Side-chain swaps in a minibinder against stage II sporulation protein P

The starting design was a 75-residue minibinder whose second strand lay along a strand of the target, stage II sporulation protein P from Halalkalibacter oceani. Every structure and effect described here was computed, and none was measured.

Target sequence: MTRPHYCFCLFMMLAFVALSGCQRENTEEIESISAPAITILHHETDSGEGKKLEQMLEKQKIGVVYAESVEEIAENSIVFSFFDDELDREKTTTTLDGHETARVLFTVTPDSDYYPLLEQIAIEIEERYPGIPRGLILSEEQGLSDEVIYIAVGGPENTAAEKESTIAILSDYFVHYFAE

Starting binder: MSDEPKHLRLRIYLSDGDELVFVYFGPANPAVDGVEVEILGDDVVVVRFDNGERTRTIYLDDDVVIERVEVEEVA

Structure prediction before any mutation:
């Protein structure tokens, strides 16, 4: 004689839970629509240049993710990893429009599919900002991935402002690259 | 159209098996203006063009030796 009241309360609780679950799933589907175009892979020697590029790209509405490991690399993205260079200021600095600016070095493996892209980047940056590119290294060093572009922005004697100027140049390049 | 400036690819072959590639905006007429490549000691490459008016200096790590340098036009 007491079962009807129990069944009625259980049915009402189940219906409420189902509605709440559906709304959460819709929100997550909206967030998954934008696929990242760029992955920035964490490197233990990065002094913060990777995060700065991420912030600049996000302001420009370019899809970017910061990956703590290779498993977090977004599919079909351009993958960068920033590291510090130990060269002297004279080797890592140029003057751009009357301001000292950090230079940039790219490293990839010889088998990397990124080589044509990096040559294009180096050509276009050298044309607009002569002296900023330090070149491209093709390296067979153990531990390098064919799927990653390794970047050094300036060196230990460059100021944060000098490095930020160069990161802004890279960000501006990709704004134009993806607008095409 | 042979008077337009060209992009040049500099390849520096290193003793550790690495290649350093640099792409720069070269002279419109290499036969007249010339591109000169000089290796200083073991670890510095100097590229001169525009009759010496433009210079690029490439610094290498102390632990590597330059084995060969090639210059080519970028297609």

Residues numbered up to 75 are the binder's, and all higher numbers below are the target's. Glu19 and Val21 made backbone hydrogen bonds with Leu138 and Leu136, while Asp18 hydrogen-bonded to Ser139 and Leu20 rested on Gly135. Against a target helix, Val23 touched Glu119 and Ile123, His7 met Ile123 and Glu127, and Arg9 bonded to Tyr115 and Glu119. From the fifth strand, Arg56 formed a salt bridge with Glu126 and Tyr59 leaned on Lys91. This design was the first reference, the best so far, on which each mutant was built and against which it was judged.

With R11H, R56H and D61E, computed binding was essentially unchanged. His56 replaced the salt bridge to Glu126 with a hydrogen bond and packing, which may have compensated. His11 lost faint contacts with Tyr115 and Leu138, and Glu61 sat near the like-charged Asp85. The swaps were not kept.

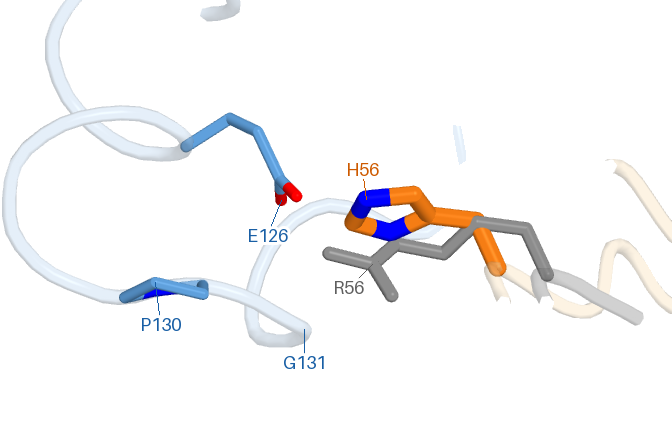
R56H near Glu126, Pro130 and Gly131, with the old side chain gray, the new one orange and target residues blue. These views use one predicted model apiece and draw its polar contacts as dashes; only those that persist from model to model count as bonds in the text.

The V21T, R56L and T57E mutant was expected to be a weaker binder. It could not be placed reliably on the target, so any explanation rests on the old contacts. Threonine would put a hydroxyl where Val21 had packed against Tyr115 and Leu138, and leucine could offer Glu126 no polar partner. Thr57 had only grazed Arg103.

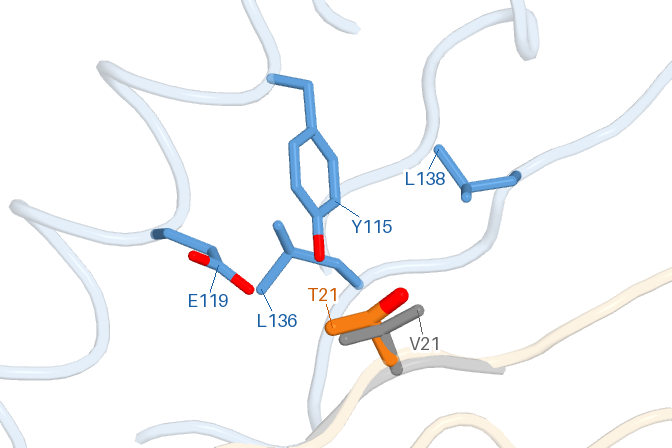
V21T laid onto the earlier design's pose, with Tyr115, Glu119, Leu136 and Leu138.

F22A, Y24K and D61I left predicted affinity about level. Ala22 gave up the ring's light contacts with Glu126 and the Pro133 to Gly135 loop, Lys24 just reached Glu126, and Ile61 settled against Ile137. These changes were either minor or offsetting, and the reference stood.

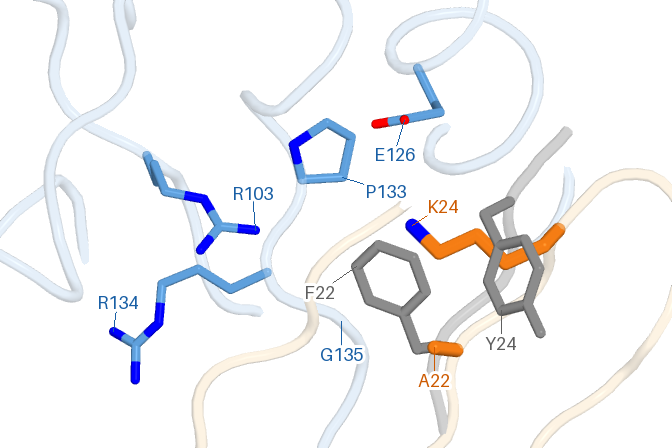
F22A and Y24K with Arg103, Glu126, Pro133, Arg134 and Gly135.

Computed binding went down with R9Y and Y59Q, and no dependable pose emerged. Tyrosine could not reproduce the salt bridge from Arg9 to Glu119, and glutamine lacked the ring that had lain against Lys91. Either loss could have mattered.

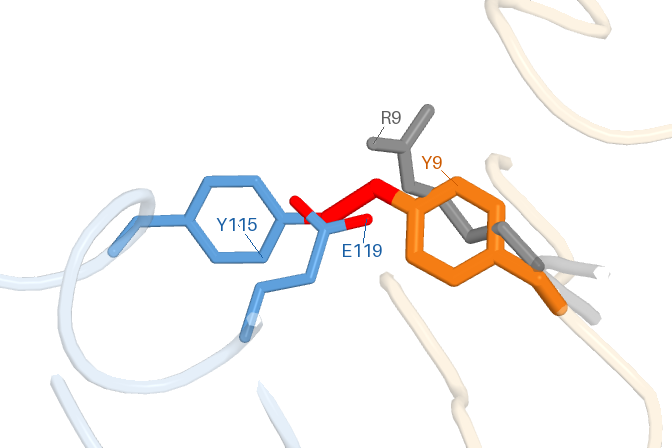
R9Y beside Tyr115 and Glu119.

V21I with R56N was expected to bind much like the reference. Ile21 preserved both the packing on Tyr115 and Leu138 and the backbone bond to Leu136, suggesting room for a slightly larger hydrophobic group. Asn56 left Glu126 and hydrogen-bonded to Arg103, as did the Thr57 backbone, perhaps making up for the salt bridge. Neither swap was retained.

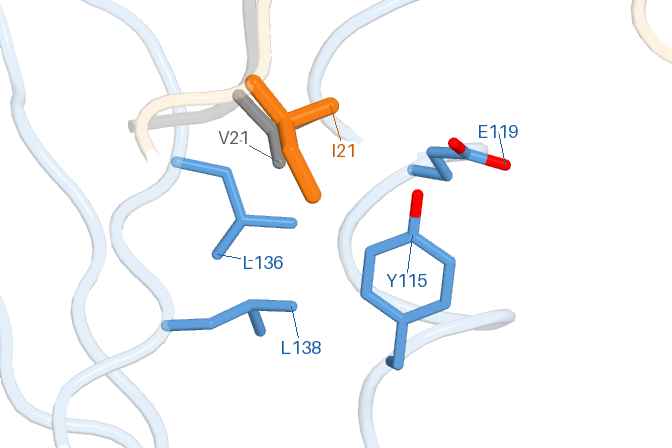
V21I among Tyr115, Glu119, Leu136 and Leu138.

R9N, Y59F and V74Y together were expected to reduce affinity, and the binder's placement became uncertain. Phe59 kept an aromatic ring, and Val74 had hardly touched Glu119. The short, neutral Asn9 was therefore a plausible culprit, though it was not tested alone.

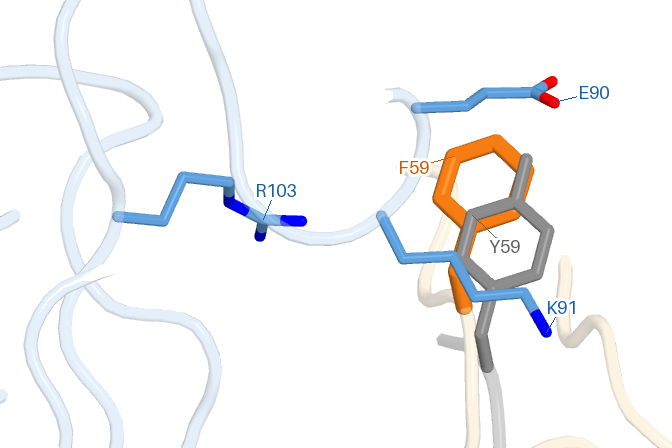
Y59F near Glu90, Lys91 and Arg103.

For R9F with D18W, computed binding dropped sharply, again without a trustworthy pose. Phenylalanine could make neither of Arg9's polar bonds, and tryptophan put a bulky ring where the small Asp18 had fitted against Ile137 and Ser139. Their shares of the loss could not be separated.

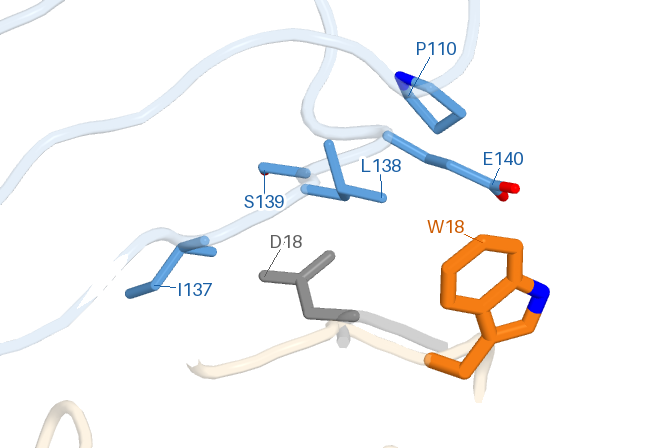
D18W with Pro110, Ile137, Leu138, Ser139 and Glu140.

The L20F and T55I mutant was expected to be a stronger binder. Leu20 had packed only against Gly135, whereas Phe20 spread over Arg134, Gly135 and Ile137. Glycine leaves the backbone exposed, which probably suited a flat ring. Position 55 had no lasting target contact before or after, although an indirect effect of isoleucine remained possible. This mutant became the reference.

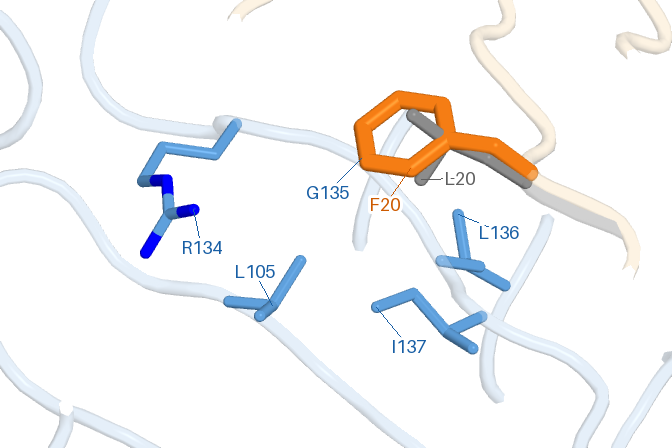
L20F with Leu105, Arg134, Gly135, Leu136 and Ile137.

E19R and N51D lowered predicted affinity. The binder shifted: Arg19 lay against Ser139, Phe20 took over the backbone pairing with Leu138, Val21 moved onto Ile137 and Phe22 onto Tyr115. Asp18 lost its hold on Ile137 and Ser139, while position 51 stayed off the interface. The altered strand register was apparently a poorer fit.

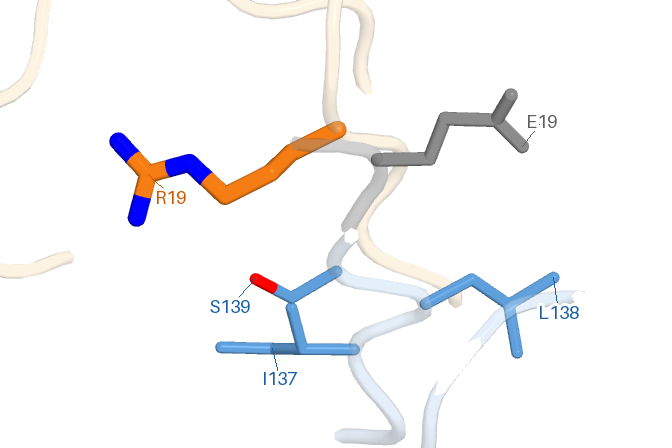
E19R beside Ile137, Leu138 and Ser139.

Computed binding went up greatly with D16S, V23P and Y24F. Pro23 kept the valine's contacts with Glu119 and Ile123 and added Ala122 and Leu136, so its compact ring seemed to fit between the target's helix and strand. Ser16 made no steady contact, and Phe24 only brushed Ile123. Elsewhere Phe22 came against Glu126, Phe25 against Ile123, and Arg54 formed a salt bridge with Glu127, although His7 lost its bond to Glu127 and Asp18 left Ile137. Proline was the most visible change but was never isolated. All three swaps passed into the new reference.

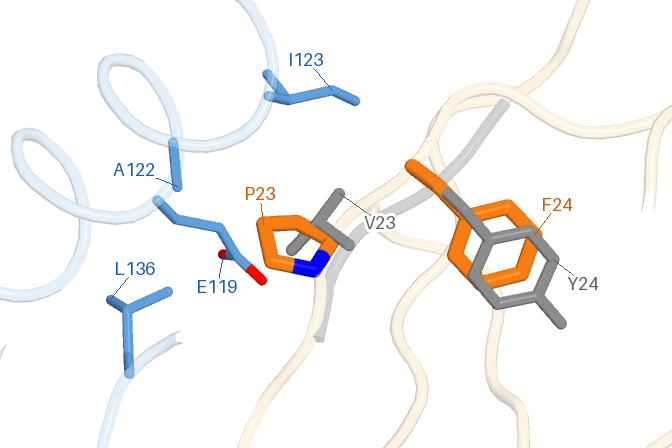
V23P and Y24F with Glu119, Ala122, Ile123 and Leu136.

F25L, D61L and V64A gave a mutant expected to be a weaker binder. Leu25 did not maintain the ring's contacts with Ile123 and Glu127. Leu61 exchanged an unfavorable approach to Asp85 for packing on Ile137, and Ala64 stayed clear of the target. Arg9 lost its bond to Tyr115 and Phe20 left Arg134, losses that new contacts elsewhere evidently did not repay.

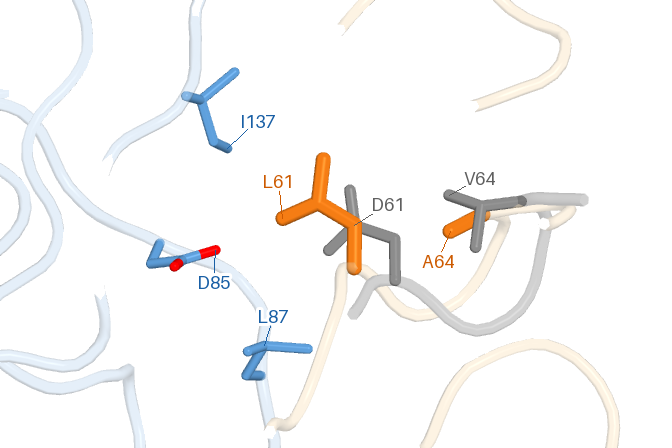
D61L and V64A, with Asp85, Leu87 and Ile137.

E19Q, D61L and V74L were also expected to reduce affinity. Gln19 held Leu138 just as glutamate had, Leu61 reached Ile137, and Leu74 pressed against Glu119. His7 regained its bond to Glu127, but the Arg54 salt bridge to that residue broke and Phe25 left Ile123. The cost may thus have arisen away from the swapped positions.

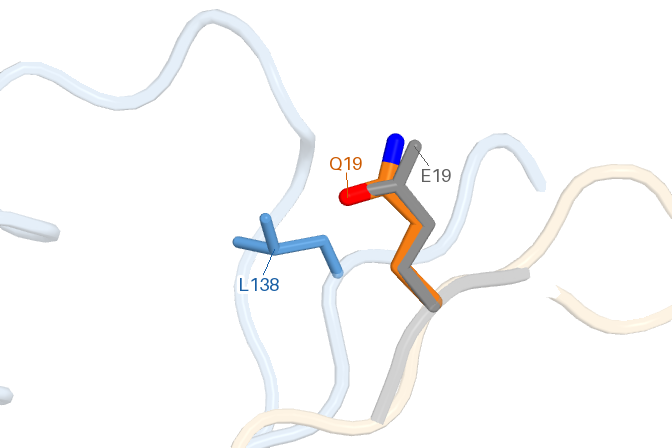
E19Q next to Leu138.

Computed binding fell steeply for L10A, V44E and D61L. Positions 10 and 44 had no steady target contact in either form, and Leu61 merely skimmed Leu87. Trimming one hydrophobic strand residue and charging another may have disturbed the binder's own fold. At the interface, Arg9 let go of Tyr115, Phe20 of Arg134 and Phe22 of Glu126.

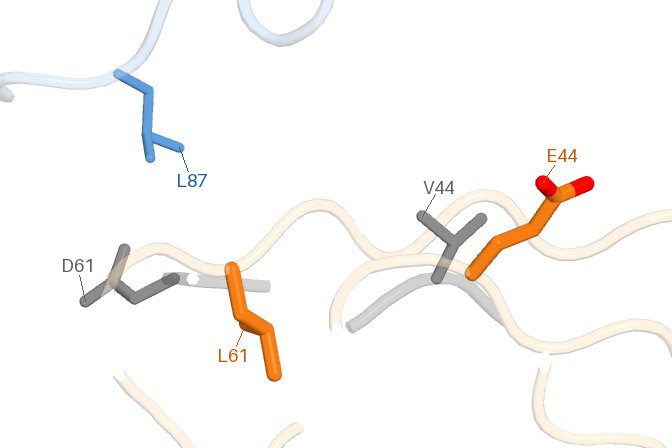
D61L and V44E, with Leu87.

F25L with V74L made little difference to predicted affinity. Leu25 again lost Ile123 and Glu127, but Phe24 moved onto Ala122, Ile123 and Glu126, possibly standing in for the missing ring. Leu74 touched the helix only lightly. The reference was retained.

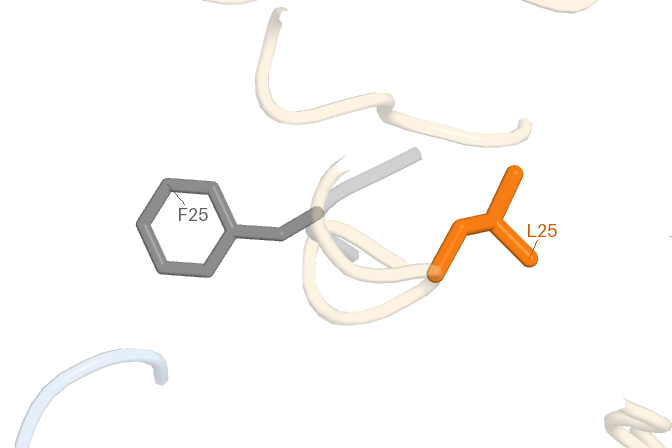
F25L, with the old binder laid onto the new pose and no target residue near enough to draw.

The D43E, R56D and I58F mutant was expected to be a much weaker binder. Arg56 had paired with Glu126 and lain across Pro130 and Gly131, and Asp56 kept none of this. Since histidine and asparagine had been tolerated earlier, a negative charge near Glu126 was a likelier problem than the loss of arginine alone. Glu43 and Phe58 made no stable target contact but may have contributed, and Phe20 slipped off Arg134 and Gly135.

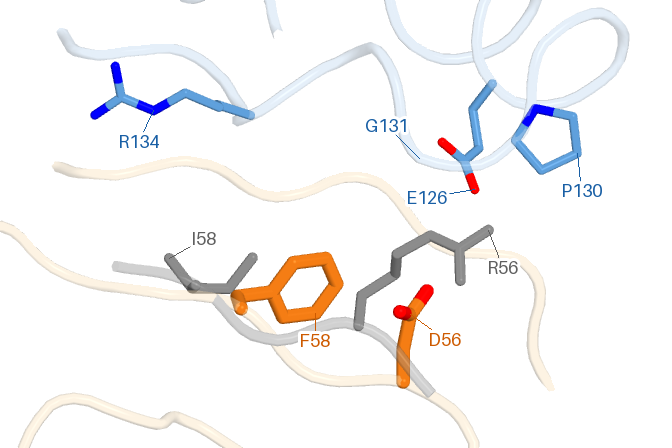
R56D and I58F with Glu126, Pro130, Gly131 and Arg134.

With just D61L and V74L, computed binding went down. The leucines packed against Ile137 and Glu119, respectively, and Arg56 lost its packing on Glu126, which hardly explained the decline. V74L had been tolerated alongside F25L, so suspicion fell on Leu61, even though isoleucine there had shown no net cost in an earlier background.

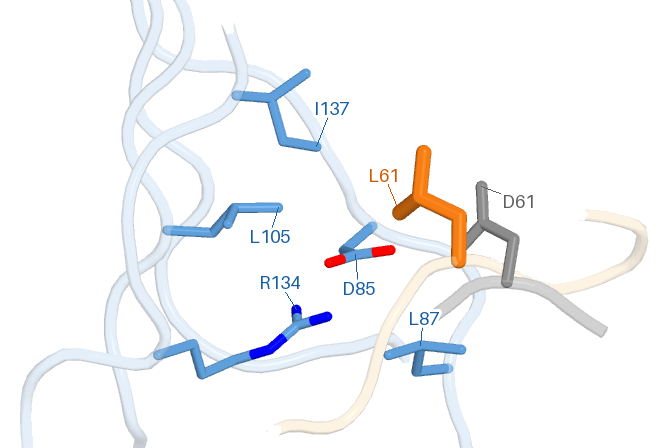
D61L with Asp85, Leu87, Leu105, Arg134 and Ile137.

R9A, F25L and T57N were expected to reduce affinity. Ala9 lost Tyr115 and Glu119, Leu25 lost Ile123 and Glu127, and Asn57 no longer grazed Arg103. Phe24 again moved onto the helix, but Phe20 left Leu105 and Arg134. As F25L had been tolerated once, the missing arginine was the likeliest cause.

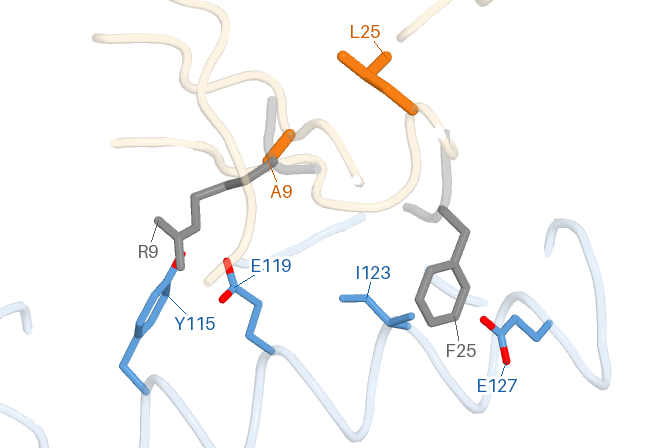
R9A and F25L with Tyr115, Glu119, Ile123 and Glu127.

Predicted affinity declined with D18H, F25W and F49L. His18 kept the contacts with Ser139, and Trp25 kept the ring packing while adding a hydrogen bond to Glu127. Leu49 lost a faint touch on Glu126. Although Asp43 gained a salt bridge with Lys91, Arg54 lost its own with Glu127 and Arg56 no longer packed against Glu126 or Pro130, which may have outweighed the gains.

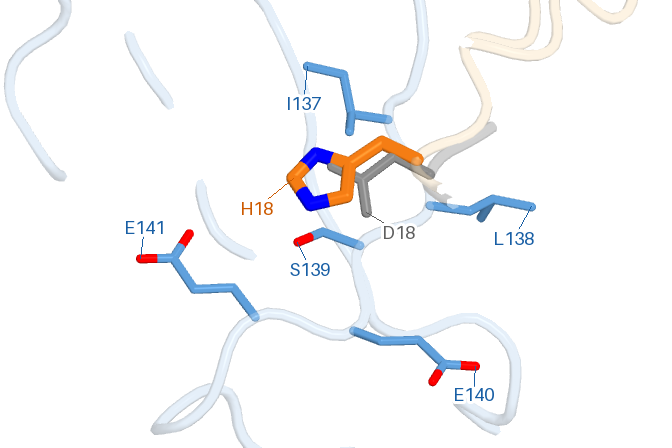
D18H with Ile137, Leu138, Ser139, Glu140 and Glu141.

The best design overall carried D16S, L20F, V23P, Y24F and T55I. It was expected to be a far stronger binder than the starting design, and its interface was modelled with confidence.

Final binder: MSDEPKHLRLRIYLSSGDEFVFPFFGPANPAVDGVEVEILGDDVVVVRFDNGERIRTIYLDDDVVIERVEVEEVA

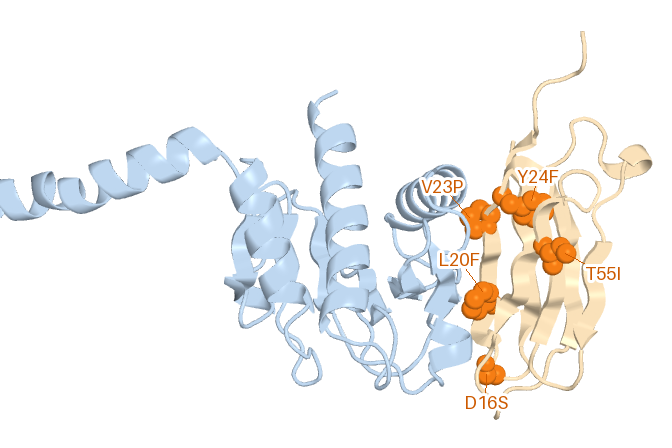
The final complex, with the target pale blue, the binder pale orange and side chains that differ from the start as orange spheres.

For this target, the predictions favored a strand paired in register, with the backbones of Glu19 and Val21 bonded to Leu138 and Leu136 and Asp18 meeting Ser139. They favored an aromatic ring at position 20 over Arg134, Gly135 and Ile137, valine or isoleucine at 21, and proline at 23 between the helix and Leu136. Phe22 and Phe25 added more dispensable packing on the helix. Its acidic residues were suited by arginines: Arg9 at Glu119, and Arg54 and Arg56 at Glu126 and Glu127. Every mutant lacking Arg9 had lower computed binding, whereas position 56 accepted neutral polar residues.

The predictions argued against aspartate at 56, tryptophan at 18, arginine at 19, leucine at 61 and loss of the hydrophobic residues at 10 and 44, though each of these was seen only alongside other swaps. A new contact or the removal of a like-charge pair was not in itself enough to raise predicted affinity.